Biochemist: The target is a bacterial GIY-YIG domain-containing protein, or possibly one domain of it: MSGEEGYYIYILSCSDGTLYTGSTNNLLARLEKHNQGEGARYTRGRRPVTLVYSEFAASKSDALKRERQIKKMTRAAKLALIK

The starting binder is a nanobody: QVQLVESGGGLVQAGDSLRLSCAASGRTSSIIGGGWFRQALGKEREFVAVILWIGDTTYYTDSVKGRFTISRDNAKNTVYLQMNSLKPEDTAVYYCARQRGFRLLTPGDESLFNYWGQGTQVTVSS

The two are predicted to dock like this:
Amino acid sequence: MSGEEGYYIYILSCSDGTLYTGSTNNLLARLEKHNQGEGARYTRGRRPVTLVYSEFAASKSDALKRERQIKKMTRAAKLALIK
Amino acid sequence: QVQLVESGGGLVQAGDSLRLSCAASGRTSSIIGGGWFRQALGKEREFVAVILWIGDTTYYTDSVKGRFTISRDNAKNTVYLQMNSLKPEDTAVYYCARQRGFRLLTPGDESLFNYWGQGTQVTVSS
């Protein structure tokens, strides 16, 4: 399993234009699962999804805290991370 | 720790081609993409090209579109830059780099790149 040395927090753009935030220890595998319909209930009906942002975290705890922070952001704030 | 080794630079004539290679070794599991930057004498280092592992998606600076192609060989942990129709203004030290983060609207932002090679000189004479 690649990616076991850290965690990613990521934002996906969904087919309906909405944004989905998640975290994972294997970004490539997780994106594939989302597009196969095995990732999350939210993204299953909104495929295809594309990666628009990611950042690395050295621990799962930091990644989960950061994921919660990003999930609380407005759409405008999330779009600011992307640019 | 990741080590990057560039090769393939040299002196060529305008109109010639070169292929740069960038082999990575070490702990590469957190890397999600690779790219090339260049710095001409007396100028700021500038983005040239990047390829993401996800989808093999590529981005290029405008001045090289249609002439340069970035690619990778996952089995060899190597990223390539094929440079065709070279011009004197392409003369620079070329640096390969690897990234752990991504931002769609600024994919060539140097802050995304965590590991850098030592550089290889490309000189294009008129």

Where do they meet?

Structural biologist: Every structure here is predicted, and every verdict on binding is computed from those models rather than measured. Numbering is sequential along each chain, without an antibody scheme. The binder's CDR3 runs along the target's Leu51 to Phe56 strand and reaches its C-terminal Ile82 and Lys83. CDR1 meets target Tyr8, Leu27 and Phe56, while CDR2 covers helical Leu27, Leu28 and Leu31. Replacements are always in the binder, and each candidate builds on the running best, initially the starting nanobody.

Biochemist: Leu104Arg, Leu105Arg, Gly108Tyr and Asp109Glu: keep or toss?

Structural biologist: Toss; predicted binding worsens sharply. The CDR3 leucines lay against target Val52, Ile82 and Lys83, while positions 108 and 109 had no consistent partner. The candidate cannot be placed reliably. Arginines may suit this greasy patch poorly, but no replacement is isolated.

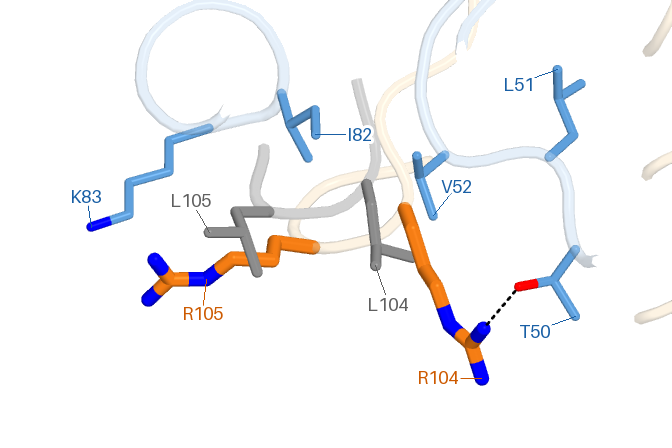
Leu104Arg and Leu105Arg near target Val52, Ile82 and Lys83, with old side chains gray, new ones orange and target residues blue. Throughout, dashed lines are the polar contacts of just the one model drawn; only those that persist from model to model count as bonds in the text.

Biochemist: Is the candidate with Ser30Met and Arg100Leu worse than the running best?

Structural biologist: No, it's predicted to be better, and both carry forward. In CDR1, Met30 keeps serine's backbone hydrogen bond to target Tyr8 and its Phe56 contact, and adds packing with Glu5, Gly6 and Tyr8. In CDR3, Leu100 touches Phe56 as arginine did. Nonpolar side chains plausibly suit that aromatic surface, though either replacement could be responsible.

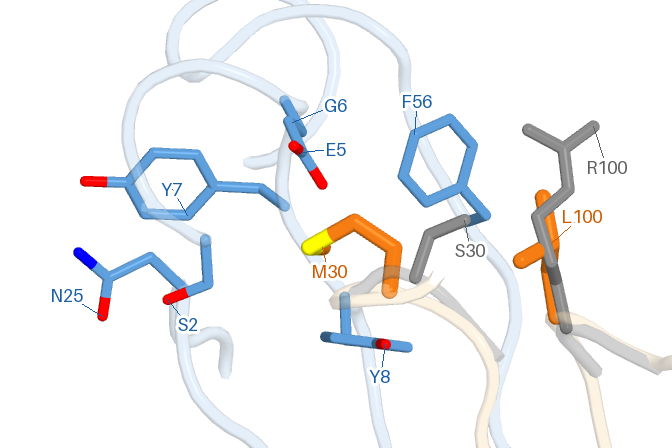
Ser30Met and Arg100Leu beside target Glu5, Gly6, Tyr8 and Phe56.

Biochemist: Does Thr106Ser bind more tightly or more loosely?

Structural biologist: More tightly, by prediction, so it joins the running best. This CDR3 threonine rested against target Lys83, whereas serine only grazes Ile82 and Lys83. The contacts don't explain the gain; losing a methyl group might let the loop settle.

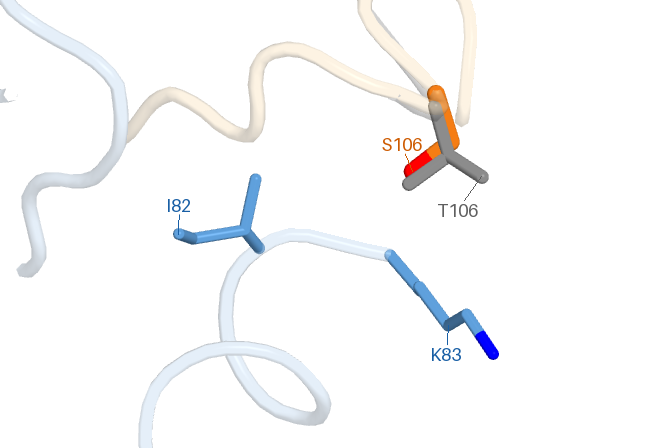
Thr106Ser beside target Ile82 and Lys83.

Biochemist: If Ser29Asp, Met30Ser, Leu100Arg and Leu105Glu were made, would binding suffer?

Structural biologist: Yes, badly, in the prediction. No dependable arrangement emerges. The earlier gains at 30 and 100 are undone, a carboxylate replaces the leucine against target Ile82, and another replaces the serine that hydrogen-bonded to target Glu5. Charge repulsion and lost nonpolar surface could both contribute.

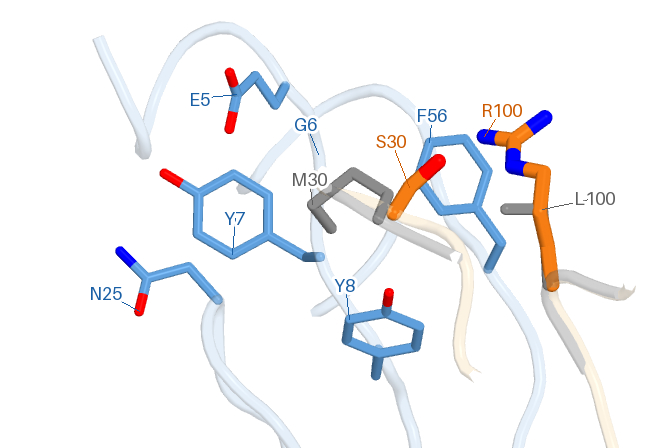
Met30Ser and Leu100Arg, laid onto the earlier pose, near target Glu5, Tyr8 and Phe56.

Biochemist: Would dropping Ser29Lys with Arg103Val mean missing a better binder?

Structural biologist: No, drop it; predicted binding declines steeply. Lys29 turns a hydrogen bond with target Glu5 into a salt bridge. Val103, in CDR3, retains arginine's contacts with target Tyr53 and Ile82 and adds Lys83. Those contacts look favorable, so they leave the decline unexplained.

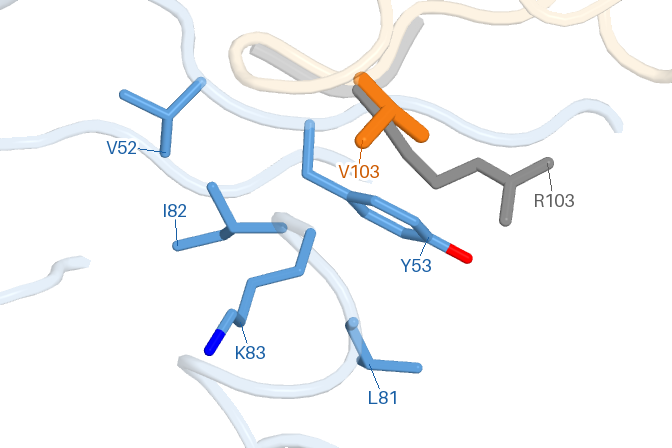
Arg103Val near target Tyr53, Ile82 and Lys83.

Biochemist: Met30Ile, Leu100Met, Phe102Tyr and Leu104Phe: keep or toss?

Structural biologist: Toss; computed binding is far worse, with no trustworthy placement. Met30 and Leu100 flanked target Phe56, while Phe102 and Leu104 made backbone hydrogen bonds to target Ser54 and Val52. The replacements remain largely hydrophobic, which suggests that shape matters too, without identifying a culprit.

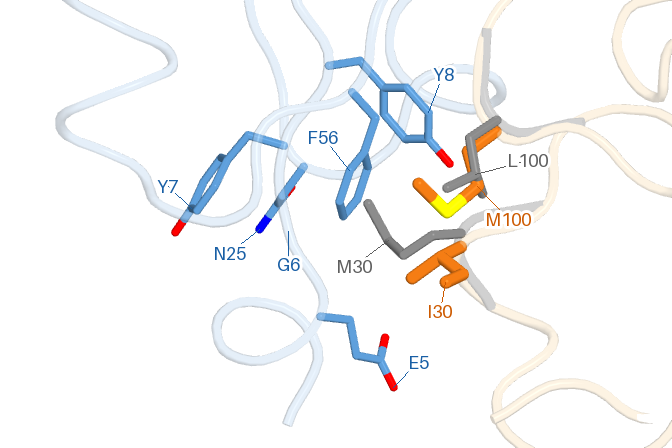
Met30Ile and Leu100Met, laid onto the earlier pose, near target Tyr8 and Phe56.

Biochemist: Is Leu100Ile worse than the running best?

Structural biologist: Yes, it's predicted to be much worse. Isoleucine still touches target Phe56. Binder Ile54 even gains target Leu51, and binder Ser106 hydrogen-bonds to the Lys83 backbone. Contacts don't account for this; branching next to the backbone may fit CDR3 poorly.

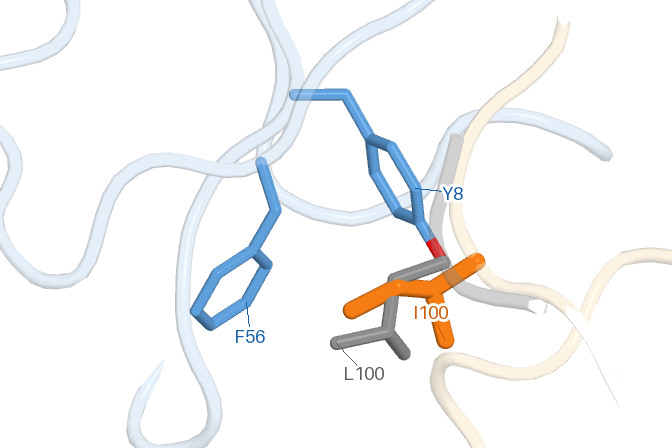
Leu100Ile beside target Tyr8 and Phe56.

Biochemist: Does Leu105Val tighten or loosen binding?

Structural biologist: It loosens predicted binding greatly. Leucine contacted target Ile82 and Lys83, with a backbone-to-backbone hydrogen bond to Ile82. With valine, the binder's position becomes uncertain. A shorter side chain branching near the backbone may disturb that anchorage.

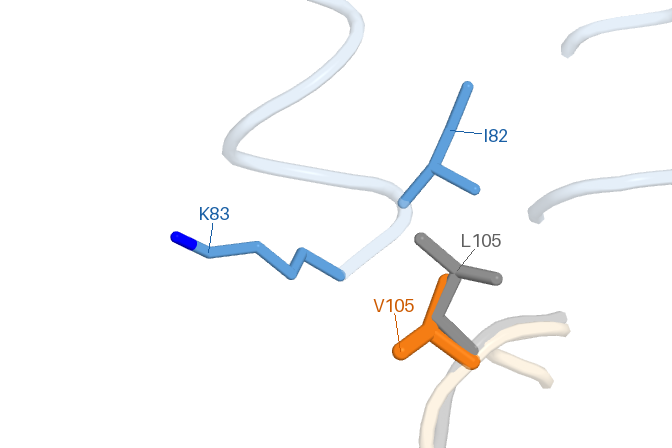
Leu105Val beside target Ile82 and Lys83.

Biochemist: Would binding suffer with Met30Phe and Ile54Gln?

Structural biologist: Yes, the models have it suffering heavily. Phe30 preserves most of methionine's contacts, though binder Ser29 loses its bond to target Glu5. In CDR2, Ile54 spanned target Leu27, Leu28 and Leu31, but glutamine retains only Leu31. A polar amide on that leucine patch is a plausible cause, though not an isolated one.

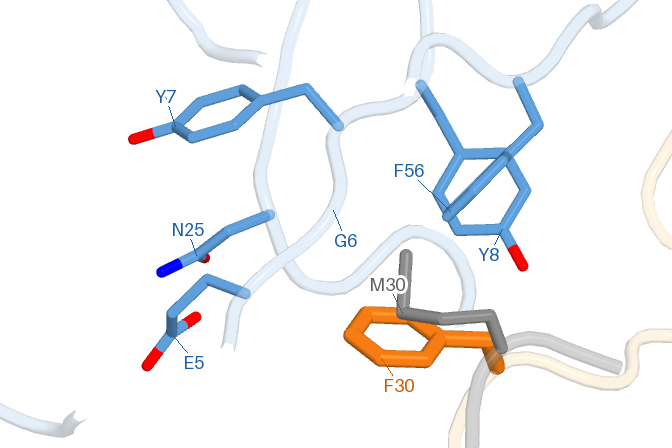
Met30Phe near target Glu5, Gly6, Tyr8 and Phe56.

Biochemist: If Leu105Ser is set aside, is a better binder missed?

Structural biologist: No, its predicted binding declines. Serine keeps the backbone bond to target Ile82 and the Lys83 contact, and binder Ser106 gains a bond to the Lys83 backbone. Packing against Ile82 disappears, probably explaining the loss. Yet serine fares better than valine, so hydrophobicity cannot be the whole story.

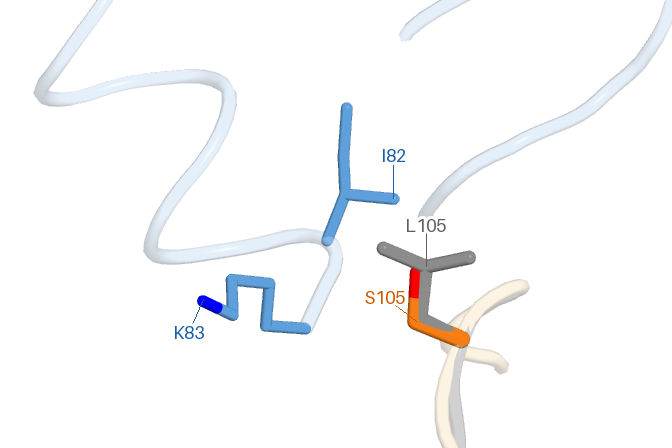
Leu105Ser beside target Ile82 and Lys83.

Biochemist: Keep or toss Leu100Asp with Leu105His?

Structural biologist: Toss; expected binding falls a long way. Both retain their partners, target Phe56 for Asp100 and Ile82 and Lys83 for His105, but bring polarity to surfaces that leucine covered. CDR1 also slackens: Ser29 loses its bond to target Glu5, and Met30 its packing with Gly6 and Tyr8.

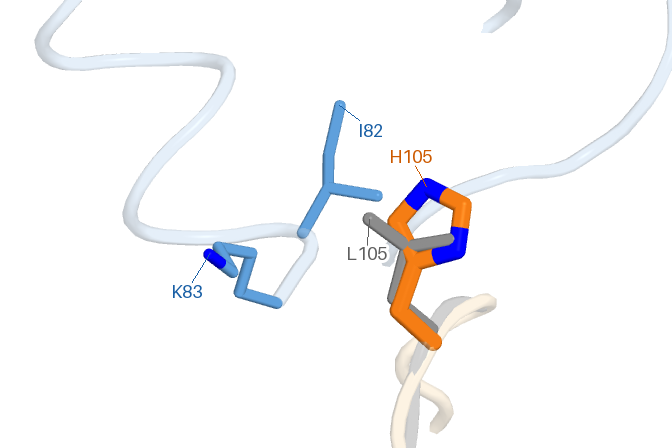
Leu105His beside target Ile82 and Lys83.

Biochemist: Is Met30Asn with Ile32Phe worse than the running best?

Structural biologist: Yes, far worse in the models. Asn30 holds target Tyr8 but gives up methionine's other partners, including Phe56. Nearby in CDR1, Ile32 touched target Tyr8 and Leu27; phenylalanine leaves Tyr8, keeps Leu27 and reaches Leu28 and Leu51. Together they seem to weaken the hold on the target's aromatic patch.

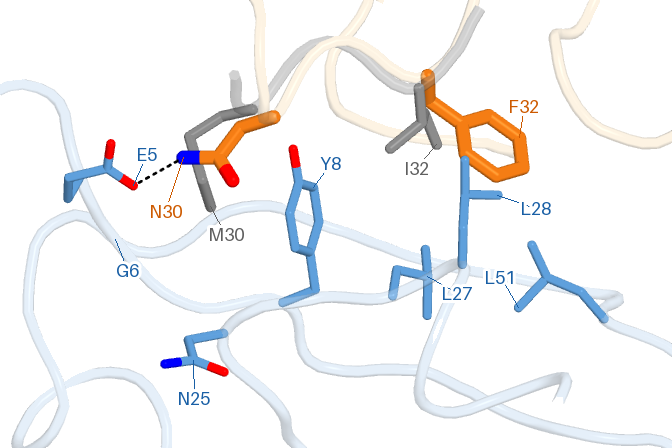
Met30Asn and Ile32Phe near target Tyr8, Leu27, Leu28 and Leu51.

Biochemist: Is binding tighter or looser with Ile31Pro?

Structural biologist: Tighter, as computed, and it carries forward. This CDR1 isoleucine only brushed target Tyr8, and proline has no regular partner. Binder Met30 actually loses packing with target Gly6 and Tyr8, and binder Trp53 with target Leu28. Contacts offer no explanation, but proline might stiffen the loop in a useful shape.

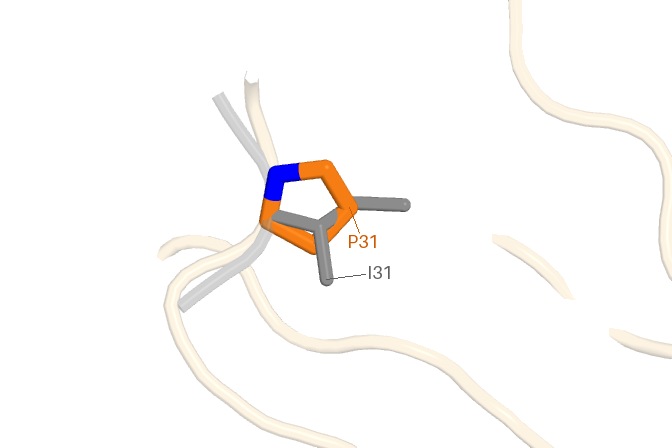
Ile31Pro, with no target residue close enough to be drawn.

Biochemist: If Met30Trp and Gly101Leu were made, would binding suffer?

Structural biologist: Yes, severely, by prediction. The binder shifts. Trp30 meets target Asn26, abandoning Glu5, Phe56 and the Tyr8 hydrogen bond. In CDR3, glycine skimmed target Ser54 and Glu55, whereas Leu101 presses against both, plus Tyr8 and Phe56. The added bulk may force the rearrangement.

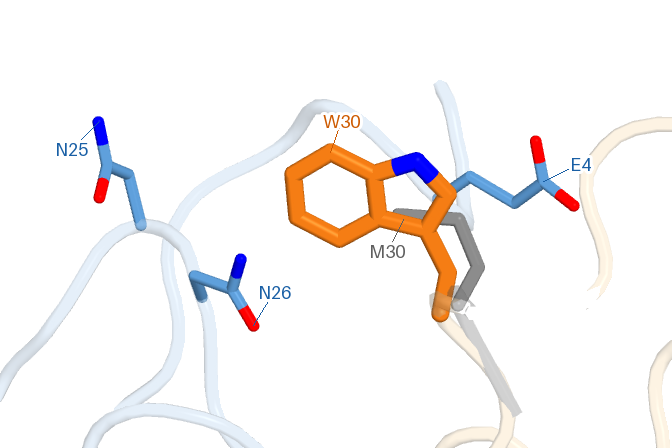
Met30Trp, with the old binder laid onto the new pose, near target Glu4, Asn25 and Asn26.

Biochemist: Would dropping Ser29Arg, Met30Leu, Ile54Val and Gly101Asn mean missing a better binder?

Structural biologist: Yes, keep them; predicted binding improves, making this the running best. Ser29 by now only grazed target Tyr8; arginine lies along Glu4 and Glu5, forming a salt bridge and backbone bond with Glu4. Leu30 preserves methionine's contacts. Val54 regains target Leu31 alongside Leu27 and Leu28, and Asn101 hydrogen-bonds to the target's Phe56 backbone. Binder Phe102 trades one bond to target Ser54 for contact with Tyr53. Charge pairing and fit may both help, but the credit can't be divided.

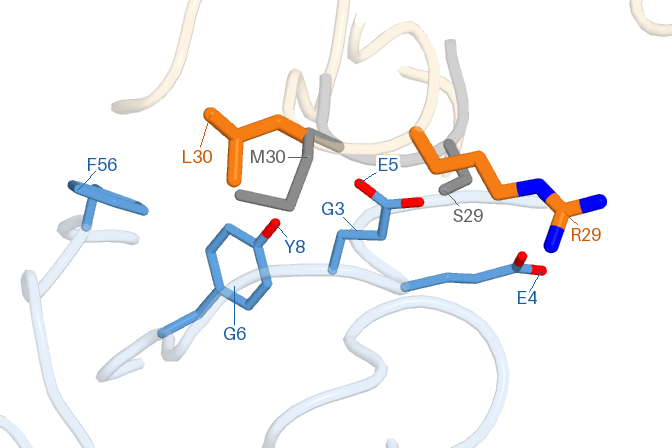
Met30Leu and Ser29Arg near target Glu4, Glu5, Tyr8 and Phe56.

Biochemist: Gly55Leu with Phe102Ile: keep or toss?

Structural biologist: Toss; modelled binding worsens greatly. Leu55 gives CDR2 a contact with target Leu51 that glycine lacked. Ile102 keeps its backbone bond to target Ser54 but loses the ring's coverage of Leu51, Val52 and Tyr53. Binder Leu104 and Leu105 also lose their backbone bonds to target Ile82, suggesting a wider disturbance of CDR3.

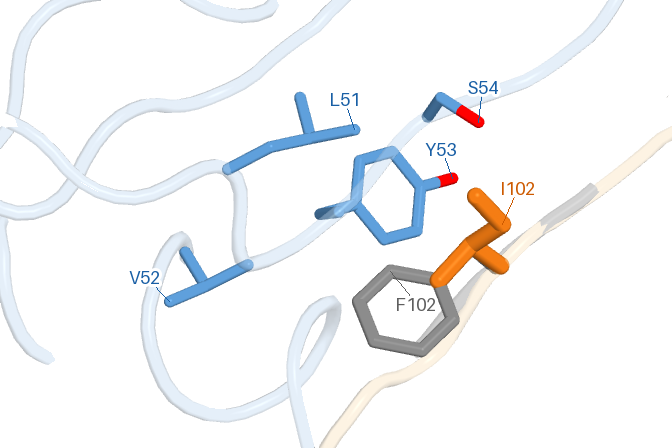
Phe102Ile beside target Leu51, Val52, Tyr53 and Ser54.

Biochemist: Is Trp53Leu worse than the running best?

Structural biologist: Yes, much worse, according to the prediction. This CDR2 tryptophan touched target Ser2, while leucine touches Leu28. Binder Leu30 loses target Phe56, Val54 loses target Leu27, and Phe102 loses target Tyr53 while regaining a bond to Ser54. The large ring may brace the surrounding loops.

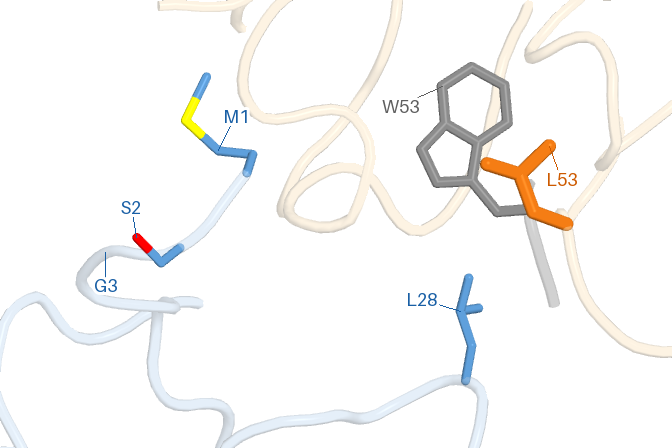
Trp53Leu near target Met1, Ser2, Gly3 and Leu28.

Biochemist: Does Asn101Gly with Leu105Arg bind more tightly or more loosely?

Structural biologist: More loosely, in the computation. Glycine forfeits the bond to the target's Phe56 backbone. Arg105 keeps leucine's contacts with target Ile82 and Lys83, though it puts positive charge near a lysine. Binder Arg29 gains a salt bridge with target Glu5, but packing with target Leu27 and Tyr53 is lost. Either replacement could be at fault.

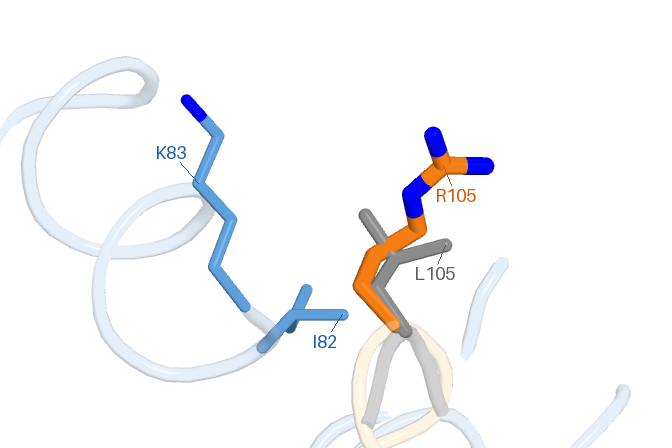
Leu105Arg beside target Ile82 and Lys83.

Biochemist: Would binding suffer with Leu100Arg, Phe102Trp, Arg103Leu and Leu104Ser?

Structural biologist: Yes, it's expected to suffer greatly, and no credible docking results. The original CDR3 residues covered target Leu51 to Tyr53, Phe56, Leu81 and Ile82, with Arg103 hydrogen-bonding to the Lys83 backbone. Altering their size and charge together probably disrupts that fit.

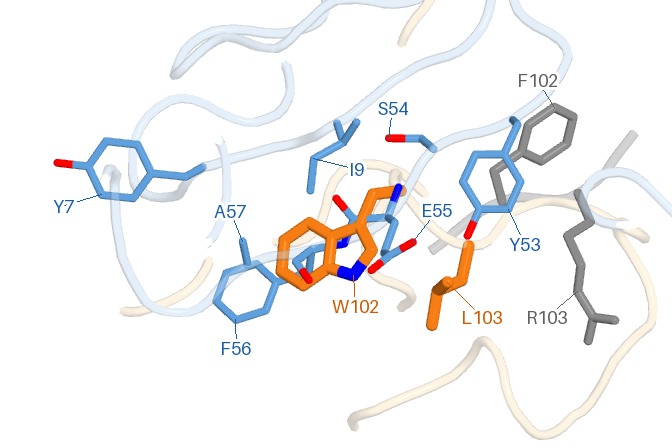
Phe102Trp and Arg103Leu, laid onto the earlier pose, near target Tyr53, Ser54, Glu55 and Phe56.

Biochemist: Which design comes out best overall?

Structural biologist: The one carrying Ser29Arg, Ser30Leu, Ile31Pro, Ile54Val, Arg100Leu, Gly101Asn and Thr106Ser relative to the start. It is predicted to bind far better, with a confidently modelled interface.

Its sequence is: QVQLVESGGGLVQAGDSLRLSCAASGRTRLPIGGGWFRQALGKEREFVAVILWVGDTTYYTDSVKGRFTISRDNAKNTVYLQMNSLKPEDTAVYYCARQLNFRLLSPGDESLFNYWGQGTQVTVSS

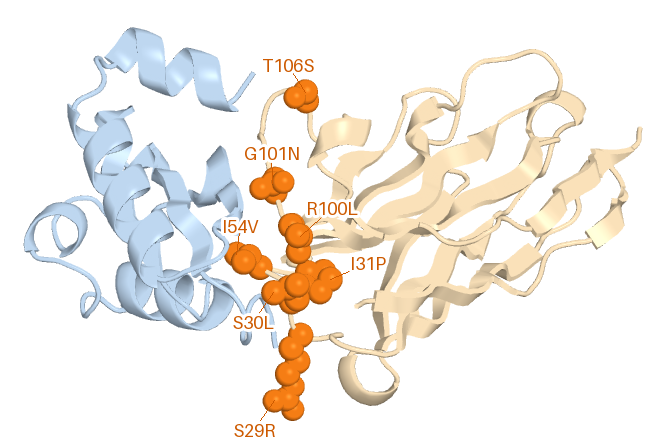
The whole final complex, with the target pale blue, the binder pale orange and side chains that differ from the start as orange spheres.

Biochemist: So what does this target want from a binder?

Structural biologist: The predictions favor a CDR3 that pairs its backbone with target Val52, Ser54 and Ile82 and covers the nearby nonpolar surface. That means leucines at binder positions 100, 104 and 105, phenylalanine at 102, and arginine at 103 reaching the target's C-terminus. Asn101 and the small Ser106 supply hydrogen bonds to the target backbone.

In CDR1, they favor leucine or methionine at 30 against target Phe56, proline at 31, and isoleucine at 32 against target Tyr8 and Leu27. Binder Arg27 and Arg29 complement target Glu5 and Glu4. In CDR2, they favor tryptophan at 53 and valine or isoleucine at 54 over the target's leucine patch.

The clearest things to avoid, each isolated in a candidate, are isoleucine at 100, valine or serine at 105, and leucine at 53. Charged or polar replacements at the nonpolar contacts, and aromatic rings at 30, also fare poorly in the predictions, but only appear alongside other changes. Here the models favor a close match of shape, and being hydrophobic is not enough.